Engineer: The target is a metal dependent phosphohydrolase from Frankiaceae.

Target sequence: MRPEPGIAATESFAAEMHAGQLDKAGEEYIGHPLRVCATVGRTAAAAGVDPVHAQLAALLHDVVEDTPVTLANLAERGYSPQVVATVDALTKRPEEPVRDYLARVAADPAAVVVKHADMADNSDPVRLGRLPAEEADRLTRRYVARRAMLDELVVERAATPPGRHGSG

Starting binder: QSFREALREAVREFREDMMKLLRRALNNPDDDDDEDDIRHQAKRYIRKFGWKVLFLFEEFGGGSEEGRALAEAFEAFFRAVF

Backbone model:
Amino acid sequence: MRPEPGIAATESFAAEMHAGQLDKAGEEYIGHPLRVCATVGRTAAAAGVDPVHAQLAALLHDVVEDTPVTLANLAERGYSPQVVATVDALTKRPEEPVRDYLARVAADPAAVVVKHADMADNSDPVRLGRLPAEEADRLTRRYVARRAMLDELVVERAATPPGRHGSG
Amino acid sequence: QSFREALREAVREFREDMMKLLRRALNNPDDDDDEDDIRHQAKRYIRKFGWKVLFLFEEFGGGSEEGRALAEAFEAFFRAVF
């Protein structure tokens, strides 16, 4: 059984997997998970989430969605079931409408912390300012709506007895 | 695992993902927010498939002239699309 990779090893792995990929502004894609990781390192404890768990999930959150790496590959690398489950919650599925996806995120407190940081990075006004105005406006509206929906689902889950929505 | 097996699996996964997106679109034809998300995801799955194919050519075809030519041609196509 392998020990779980640490933050530095995971940074190197994510950088390798995202090598050659660019964001919408033409910058290296790895910058996004690195910024998200830095953010959750500051915010996780206040949300009652282990900062290392959130940081590992943040670094990996697009690896399955945007590279050939699978959840099984992450488990084989030694990532804990908890980290793998958080990455799974953050990975969209093709049959899944946006609300159903965000409901899965809402069910995992570490995923919520990561998703908040993810949306904040994607809607950062400085980074959006590098895009054509129409695209920046569309992305701003998307992330405002997505954040509001996630926050609503988190509140609904806290108000609903366990087993009615989570037993599905 | 052979190149042919790996490529066949990648194609199967891509086809399944795209068919799931299509079925989702057909089930909710008048939902503009869902349609926007479907288009976004389709682009991501096409991009992911392209990277998977490039990875396979590099892993299995890098030592042969034909494999290298195919990888170069596909990379040029991929850059032109994305």
């Amino acid at each position: 059984m392998r020990p779980e990779p640490g933050i530095a090893a995971t940074e190197s792995f994510a950088a390798e997997m995202h090598a050659g990929q660019l964001d919408k502004a033409g910058e290296e894609y790895i910058g996004h998970p690195l910024r998200v990781c830095a953010t959750v390192g500051r915010t996780a404890a206040a949300a009652g989430v282990d900062p290392v768990h959130a940081q590992l999930a943040a670094l990996l959150h697009d690896v399955v969605e945007d590279t050939p790496v699978t959840l099984a590959n992450l488990a084989e690398r030694g990532y804990s079931p908890q980290v793998v489950a958080t990455v799974d919650a953050l990975t969209k599925r093709p049959e899944e409408p946006v609300r159903d996806y965000l409901a899965r995120v809402a069910a995992d407190p570490a995923a919520v912390v990561v998703k908040h940081a993810d949306m904040a990075d994607n809607s950062d006004p400085v980074r959006l300012g590098r895009l054509p105005a129409e695209e920046a406006d569309r992305l701003t509206r998307r992330y405002v709506a997505r954040r509001a929906m996630l926050d609503e689902l988190v509140v609904e889950r806290a108000a609903t007895p366990p087993g009615r929505h989570g037993s599905g | 695992q052979s190149f042919r097996e790996a490529l066949r699996e990648a194609v199967r996964e891509f086809r399944e993902d795209m068919m799931k997106l299509l079925r989702r679109a057909l089930n909710n034809p008048d939902d503009d927010d869902d349609e926007d998300d479907i288009r976004h995801q389709a682009k991501r799955y096409i991009r992911k498939f392209g990277w998977k194919v490039l990875f396979l050519f590099e892993e299995f075809g890098g030592g042969s002239e034909e494999g290298r030519a195919l990888a170069e041609a596909f990379e040029a196509f991929f850059r032109a699309v994305f």

Analyst: All structures and binding effects here are computed estimates, with no experimental test behind them.

Engineer: The first trial is R24K. Arg24, on the binder's first helix, hydrogen-bonds to the backbone of target Pro94 and Glu96 and lies against Glu95 through Pro97.

Analyst: It is inferior by the score to the starting design, our reference, and has no reliable modelled pose. Lysine keeps the charge, but probably cannot replace arginine's broad hydrogen-bonding group.

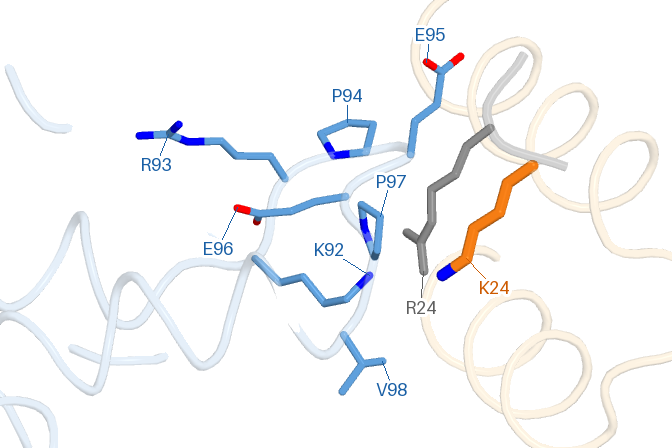
R24K beside target Pro94 through Pro97, with the old side chain gray, the new one orange and target residues blue. In every panel, a dashed line is a polar contact in that particular model; the discussion ignores those that don't recur across predictions.

Engineer: What about D36H? Asp36, on the second helix, forms a salt bridge with target Arg142.

Analyst: Predicted binding is weaker, and the binder's placement becomes uncertain. Histidine likely lacks the negative charge that this arginine favors.

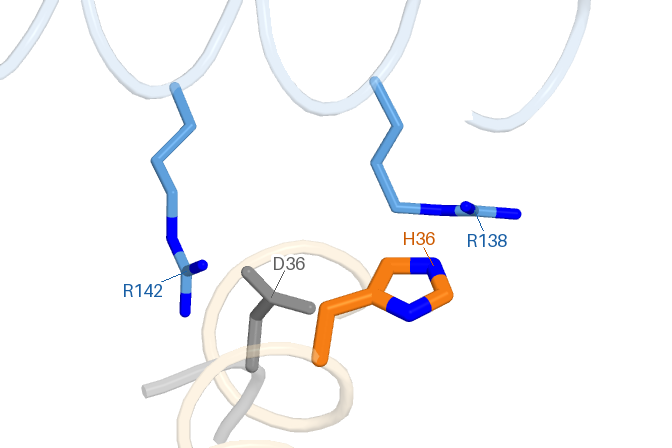
D36H with target Arg138 and Arg142.

Engineer: And R44Y+Y45E? On the second helix, Arg44 pairs with target Asp62, Glu65 and Asp66, while Tyr45 rests on target Pro94.

Analyst: The pair is inferior by the score, with no dependable pose. Removing a positive charge and adding a negative one near an acidic patch may both hurt.

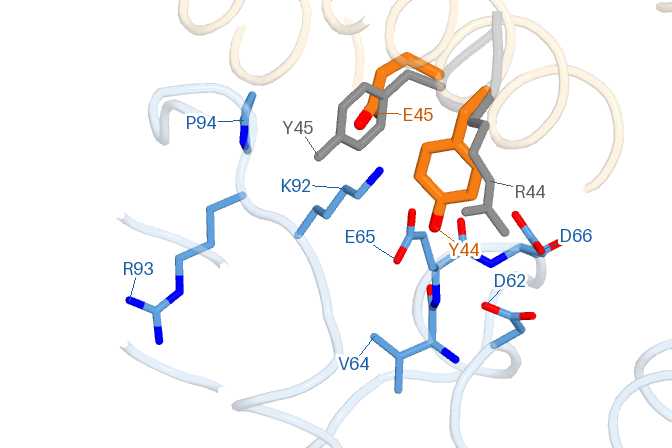
R44Y+Y45E overlaid on the reference pose, near target Asp62, Glu65, Asp66 and Pro94.

Engineer: Next is D34M+Q41W+K48N, all on the second helix. Asp34 grazes target Pro97 and Val98, and Gln41 meets target Lys92. Lys48 hydrogen-bonds to the target's Val64 backbone and touches Glu65 and Thr67.

Analyst: This variant is predicted to bind more weakly, and its docking is unresolved. Tryptophan may crowd the site or asparagine may fall short, but the effects cannot be separated.

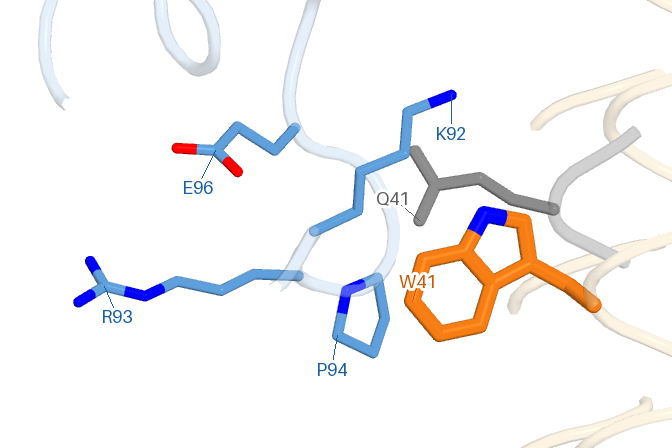
Q41W beside target Lys92, Arg93, Pro94 and Glu96.

Engineer: How does K20V+L21W+K52V fare? Lys20 and Leu21, on the first helix, touch target Pro94, and Lys20 also meets Glu95. Lys52, on the second, contacts target Pro68.

Analyst: By the score it is inferior, again without a trustworthy pose. The valines may lack reach, or tryptophan may be too bulky.

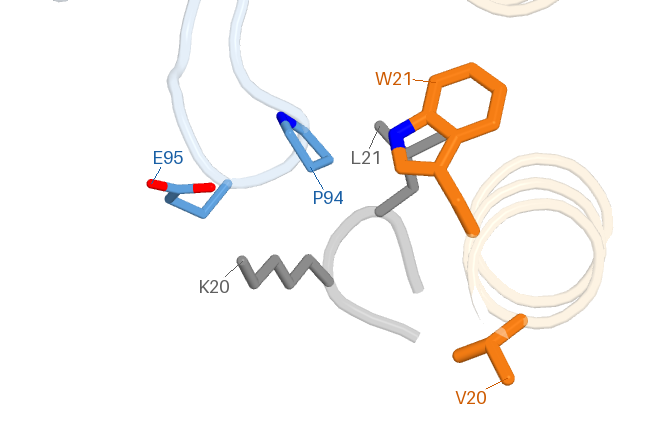
K20V+L21W overlaid on the reference pose, beside target Pro94 and Glu95.

Engineer: Consider K20R+R44A, changing the lysine against target Pro94 and Glu95 and the arginine at the acidic patch.

Analyst: Weaker binding is predicted, with no clear placement. Alanine cannot form Arg44's salt bridges, a plausible cause, although K20R may contribute.

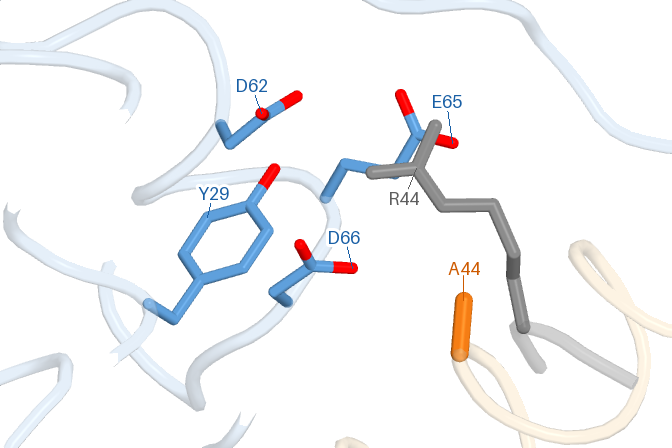
R44A with target Tyr29, Asp62, Glu65 and Asp66.

Engineer: What of D17S+R24L+K48L? Asp17, on the first helix, touches target Pro94, while Arg24 and Lys48 hydrogen-bond to the target's backbone.

Analyst: It is inferior by the score and yields no convincing pose. Leucine side chains cannot make those hydrogen bonds, which may explain the loss.

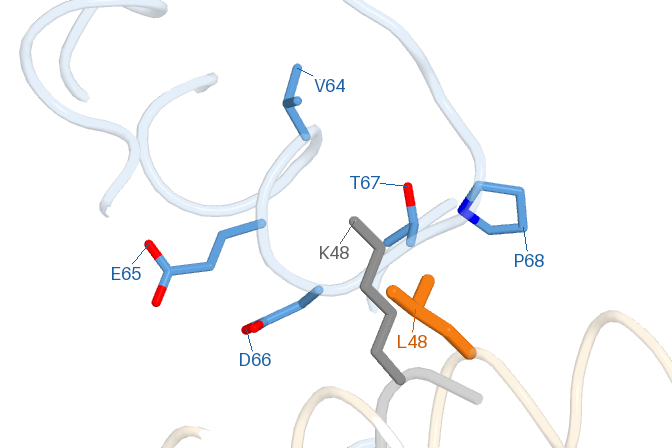
K48L beside target Val64 through Pro68.

Engineer: Then D33W+R44L? Asp33, on the second helix, only brushes target Arg146, and Arg44 holds the acidic patch.

Analyst: The variant is predicted to bind more weakly, its position uncertain. Like tyrosine and alanine, leucine removes the charge at 44. That suggests the charge matters, though each came with another mutation.

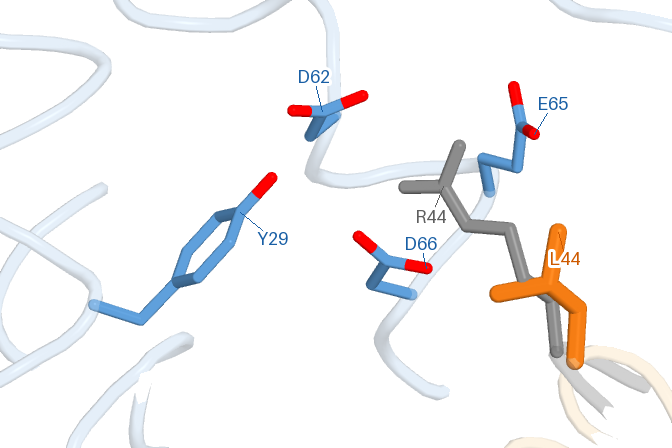
R44L overlaid on the reference pose, near target Tyr29, Asp62, Glu65 and Asp66.

Engineer: What does Y45K do, replacing the ring that rests on target Pro94?

Analyst: It is far superior by the score and becomes the reference. Lys45 still touches Pro94. Binder Arg44 gains a hydrogen bond to target Tyr29, and binder Trp51 shifts from target Gly20 and Gln21 to Thr67. A flexible, positive side chain may seat the helix better near the acidic patch, but the contacts do not fully explain so large a gain.

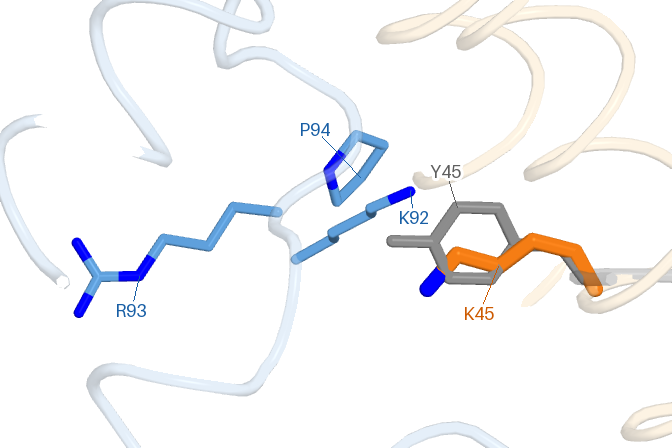
Y45K with target Lys92, Arg93 and Pro94.

Engineer: From there, how about L21I? Leu21 also lies against target Pro94.

Analyst: Predicted binding is much weaker, and no reliable pose remains. Isoleucine is similarly hydrophobic but branches nearer the backbone, so shape probably matters here.

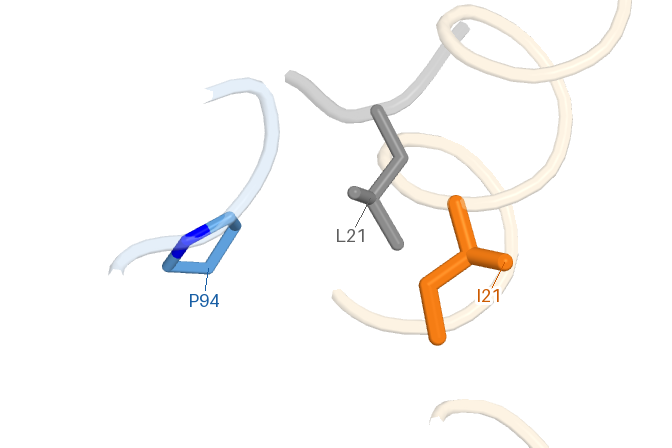
L21I beside target Pro94.

Engineer: And D17N+D36E+W51F? Asp17 touches target Pro94, and Asp36 now pairs with target Arg138 and Arg142. Trp51, on the second helix, covers target Thr67 and Pro68.

Analyst: This is far inferior by the score. Glu36 keeps the salt bridges, but Asn17 has no stable contact and Phe51 retains only Pro68. The lost packing may be responsible.

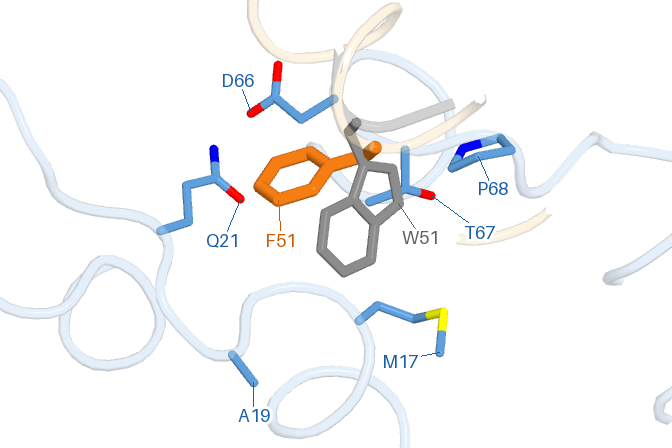
W51F near target Met17, Gln21, Thr67 and Pro68.

Engineer: What about D32E+D36E+W51M? Binder Asp32 has no lasting target contact, Asp36 pairs with those arginines, and Trp51 covers Thr67 and Pro68.

Analyst: It is predicted to bind more tightly and is the new reference. Glu32 grazes target Arg138, while Glu36 keeps the salt bridges and leans on Arg142. Met51 retains Thr67 and Pro68 and reaches target Met17, as does binder Phe55. Binder Arg47 gains a hydrogen bond to the target's Asp66 backbone. Since D36E also appeared in the previous trial, flexible methionine is a plausible contributor, though it is not isolated.

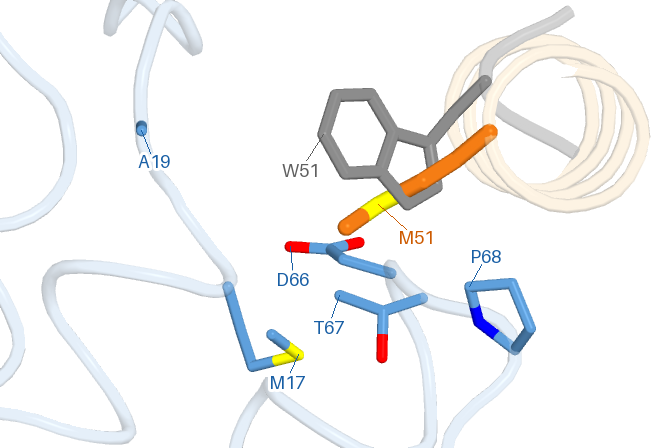
W51M near target Met17, Thr67 and Pro68.

Engineer: Next comes D17N+D34E. Asp17 meets target Pro94, and Asp34 just reaches target Pro97.

Analyst: The score is essentially unchanged, so the reference stays. Asn17 keeps Pro94, while the longer Glu34 rests on Pro97 and hydrogen-bonds to the target's Val98 backbone. These contacts do not explain the lack of a gain.

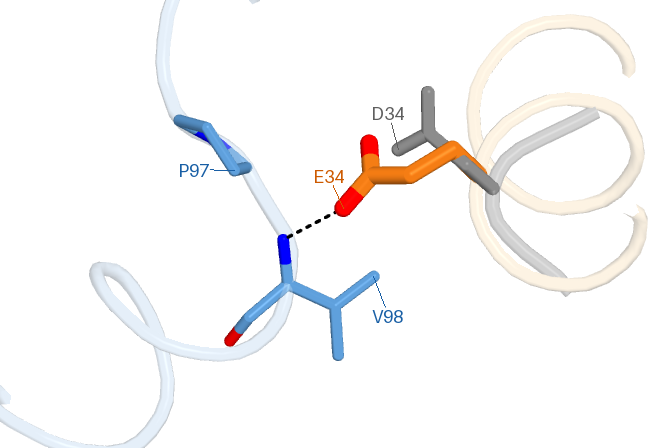
D34E with target Pro97 and Val98.

Engineer: And N28Y+D34E? Asn28, in the binder loop after the first helix, has no stable target contact, and Asp34 skims target Pro97.

Analyst: Superior by the score, this becomes the reference. Tyr28 lies against Pro97. Glu34 touches Pro97 and Val98 and makes the backbone hydrogen bond, and binder Asp37 gains packing against target Lys92. Aromatic rings suit proline, so tyrosine likely helps, although it may depend on Glu34.

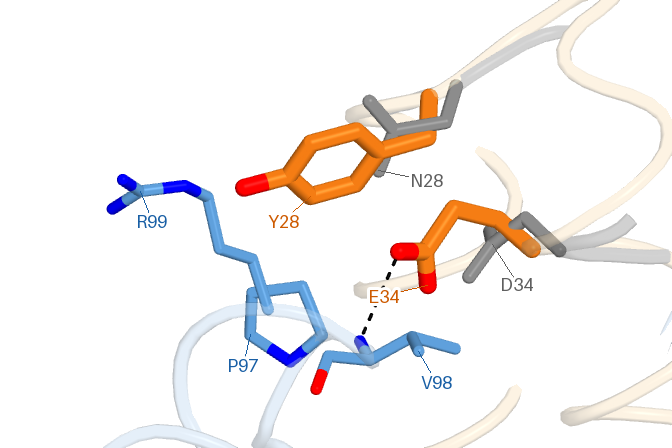
N28Y+D34E beside target Pro97, Val98 and Arg99.

Engineer: How does D17N+N27A+M51F compare? Asp17 touches target Pro94, Asn27 ends the first helix without steady contact, and Met51 spans target Met17, Thr67 and Pro68.

Analyst: It is predicted to bind more weakly. Asn17 keeps Pro94 and Ala27 stays clear, but Phe51 trades methionine's partners for target Gln21. Binder Lys20 gains a salt bridge to target Glu95, while binder Asp33 loses one to target Arg142. Binder Arg44 and Arg47 lose their hydrogen bonds to target Tyr29 and Asp66. The rigid ring may displace the helix, though both Phe51 variants also carry D17N.

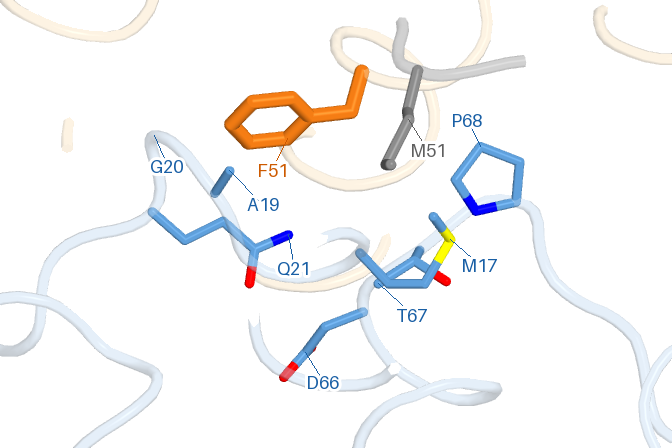
M51F near target Met17, Gln21, Thr67 and Pro68.

Engineer: What about E13N+D33E+I46T? Glu13 on the first helix and Ile46 on the second make no steady target contact, while Asp33 pairs with target Arg142.

Analyst: It is about level by the score, and the reference holds. Asn13 and Thr46 stay uninvolved, Glu33 switches to target Arg146, and binder Asp37 loses its packing against target Lys92. Exchanging one salt bridge for another probably changes little.

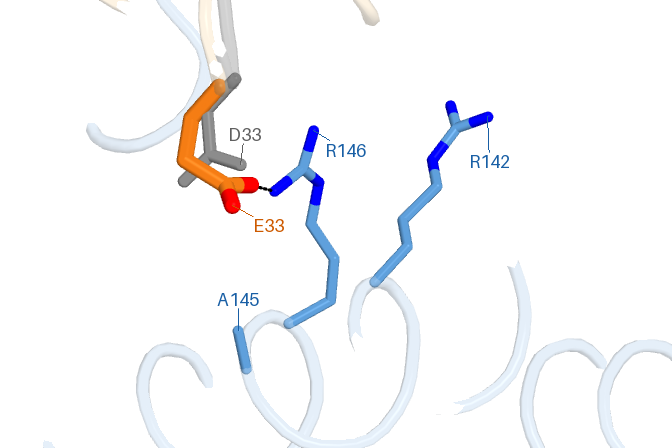
D33E with target Arg142, Ala145 and Arg146.

Engineer: Which design is best overall?

Analyst: The one carrying N28Y+D32E+D34E+D36E+Y45K+W51M. It is far superior to the start by the score, with a confidently predicted interface.

Final binder: QSFREALREAVREFREDMMKLLRRALNYPDDEDEEEDIRHQAKRKIRKFGMKVLFLFEEFGGGSEEGRALAEAFEAFFRAVF

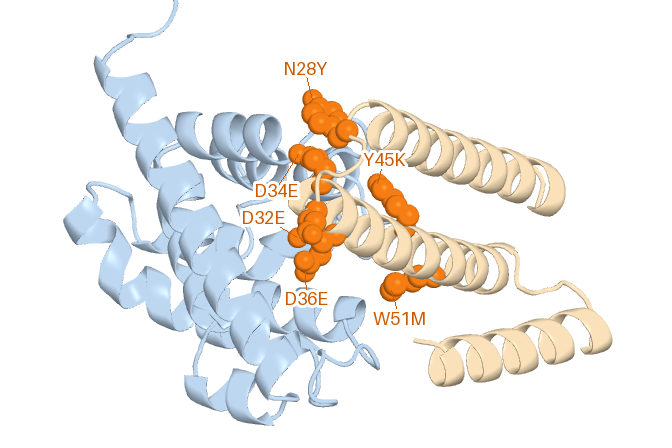
The final complex, with the target pale blue, the binder pale orange and side chains that differ from the start as orange spheres.

Engineer: What does this target want from a binder?

Analyst: The predictions favor matched charges: binder Arg44 at target Asp62, Glu65 and Asp66, acids at binder 33 and 36 facing the target's arginines, and binder Asp37 at target Lys92. Around the target's Pro94 to Val98 loop, they favor binder Leu21, Lys45 and Tyr28 for packing, with Arg24 and Glu34 hydrogen-bonding to the backbone. Binder Lys48 does the same at target Val64, and flexible Met51 suits target Met17, Thr67 and Pro68.

They disfavor isoleucine at binder 21, lysine at 24 and histidine at 36. Less certainly, since these came with other mutations, they disfavor uncharged residues at 44 or 48 and phenylalanine at 51.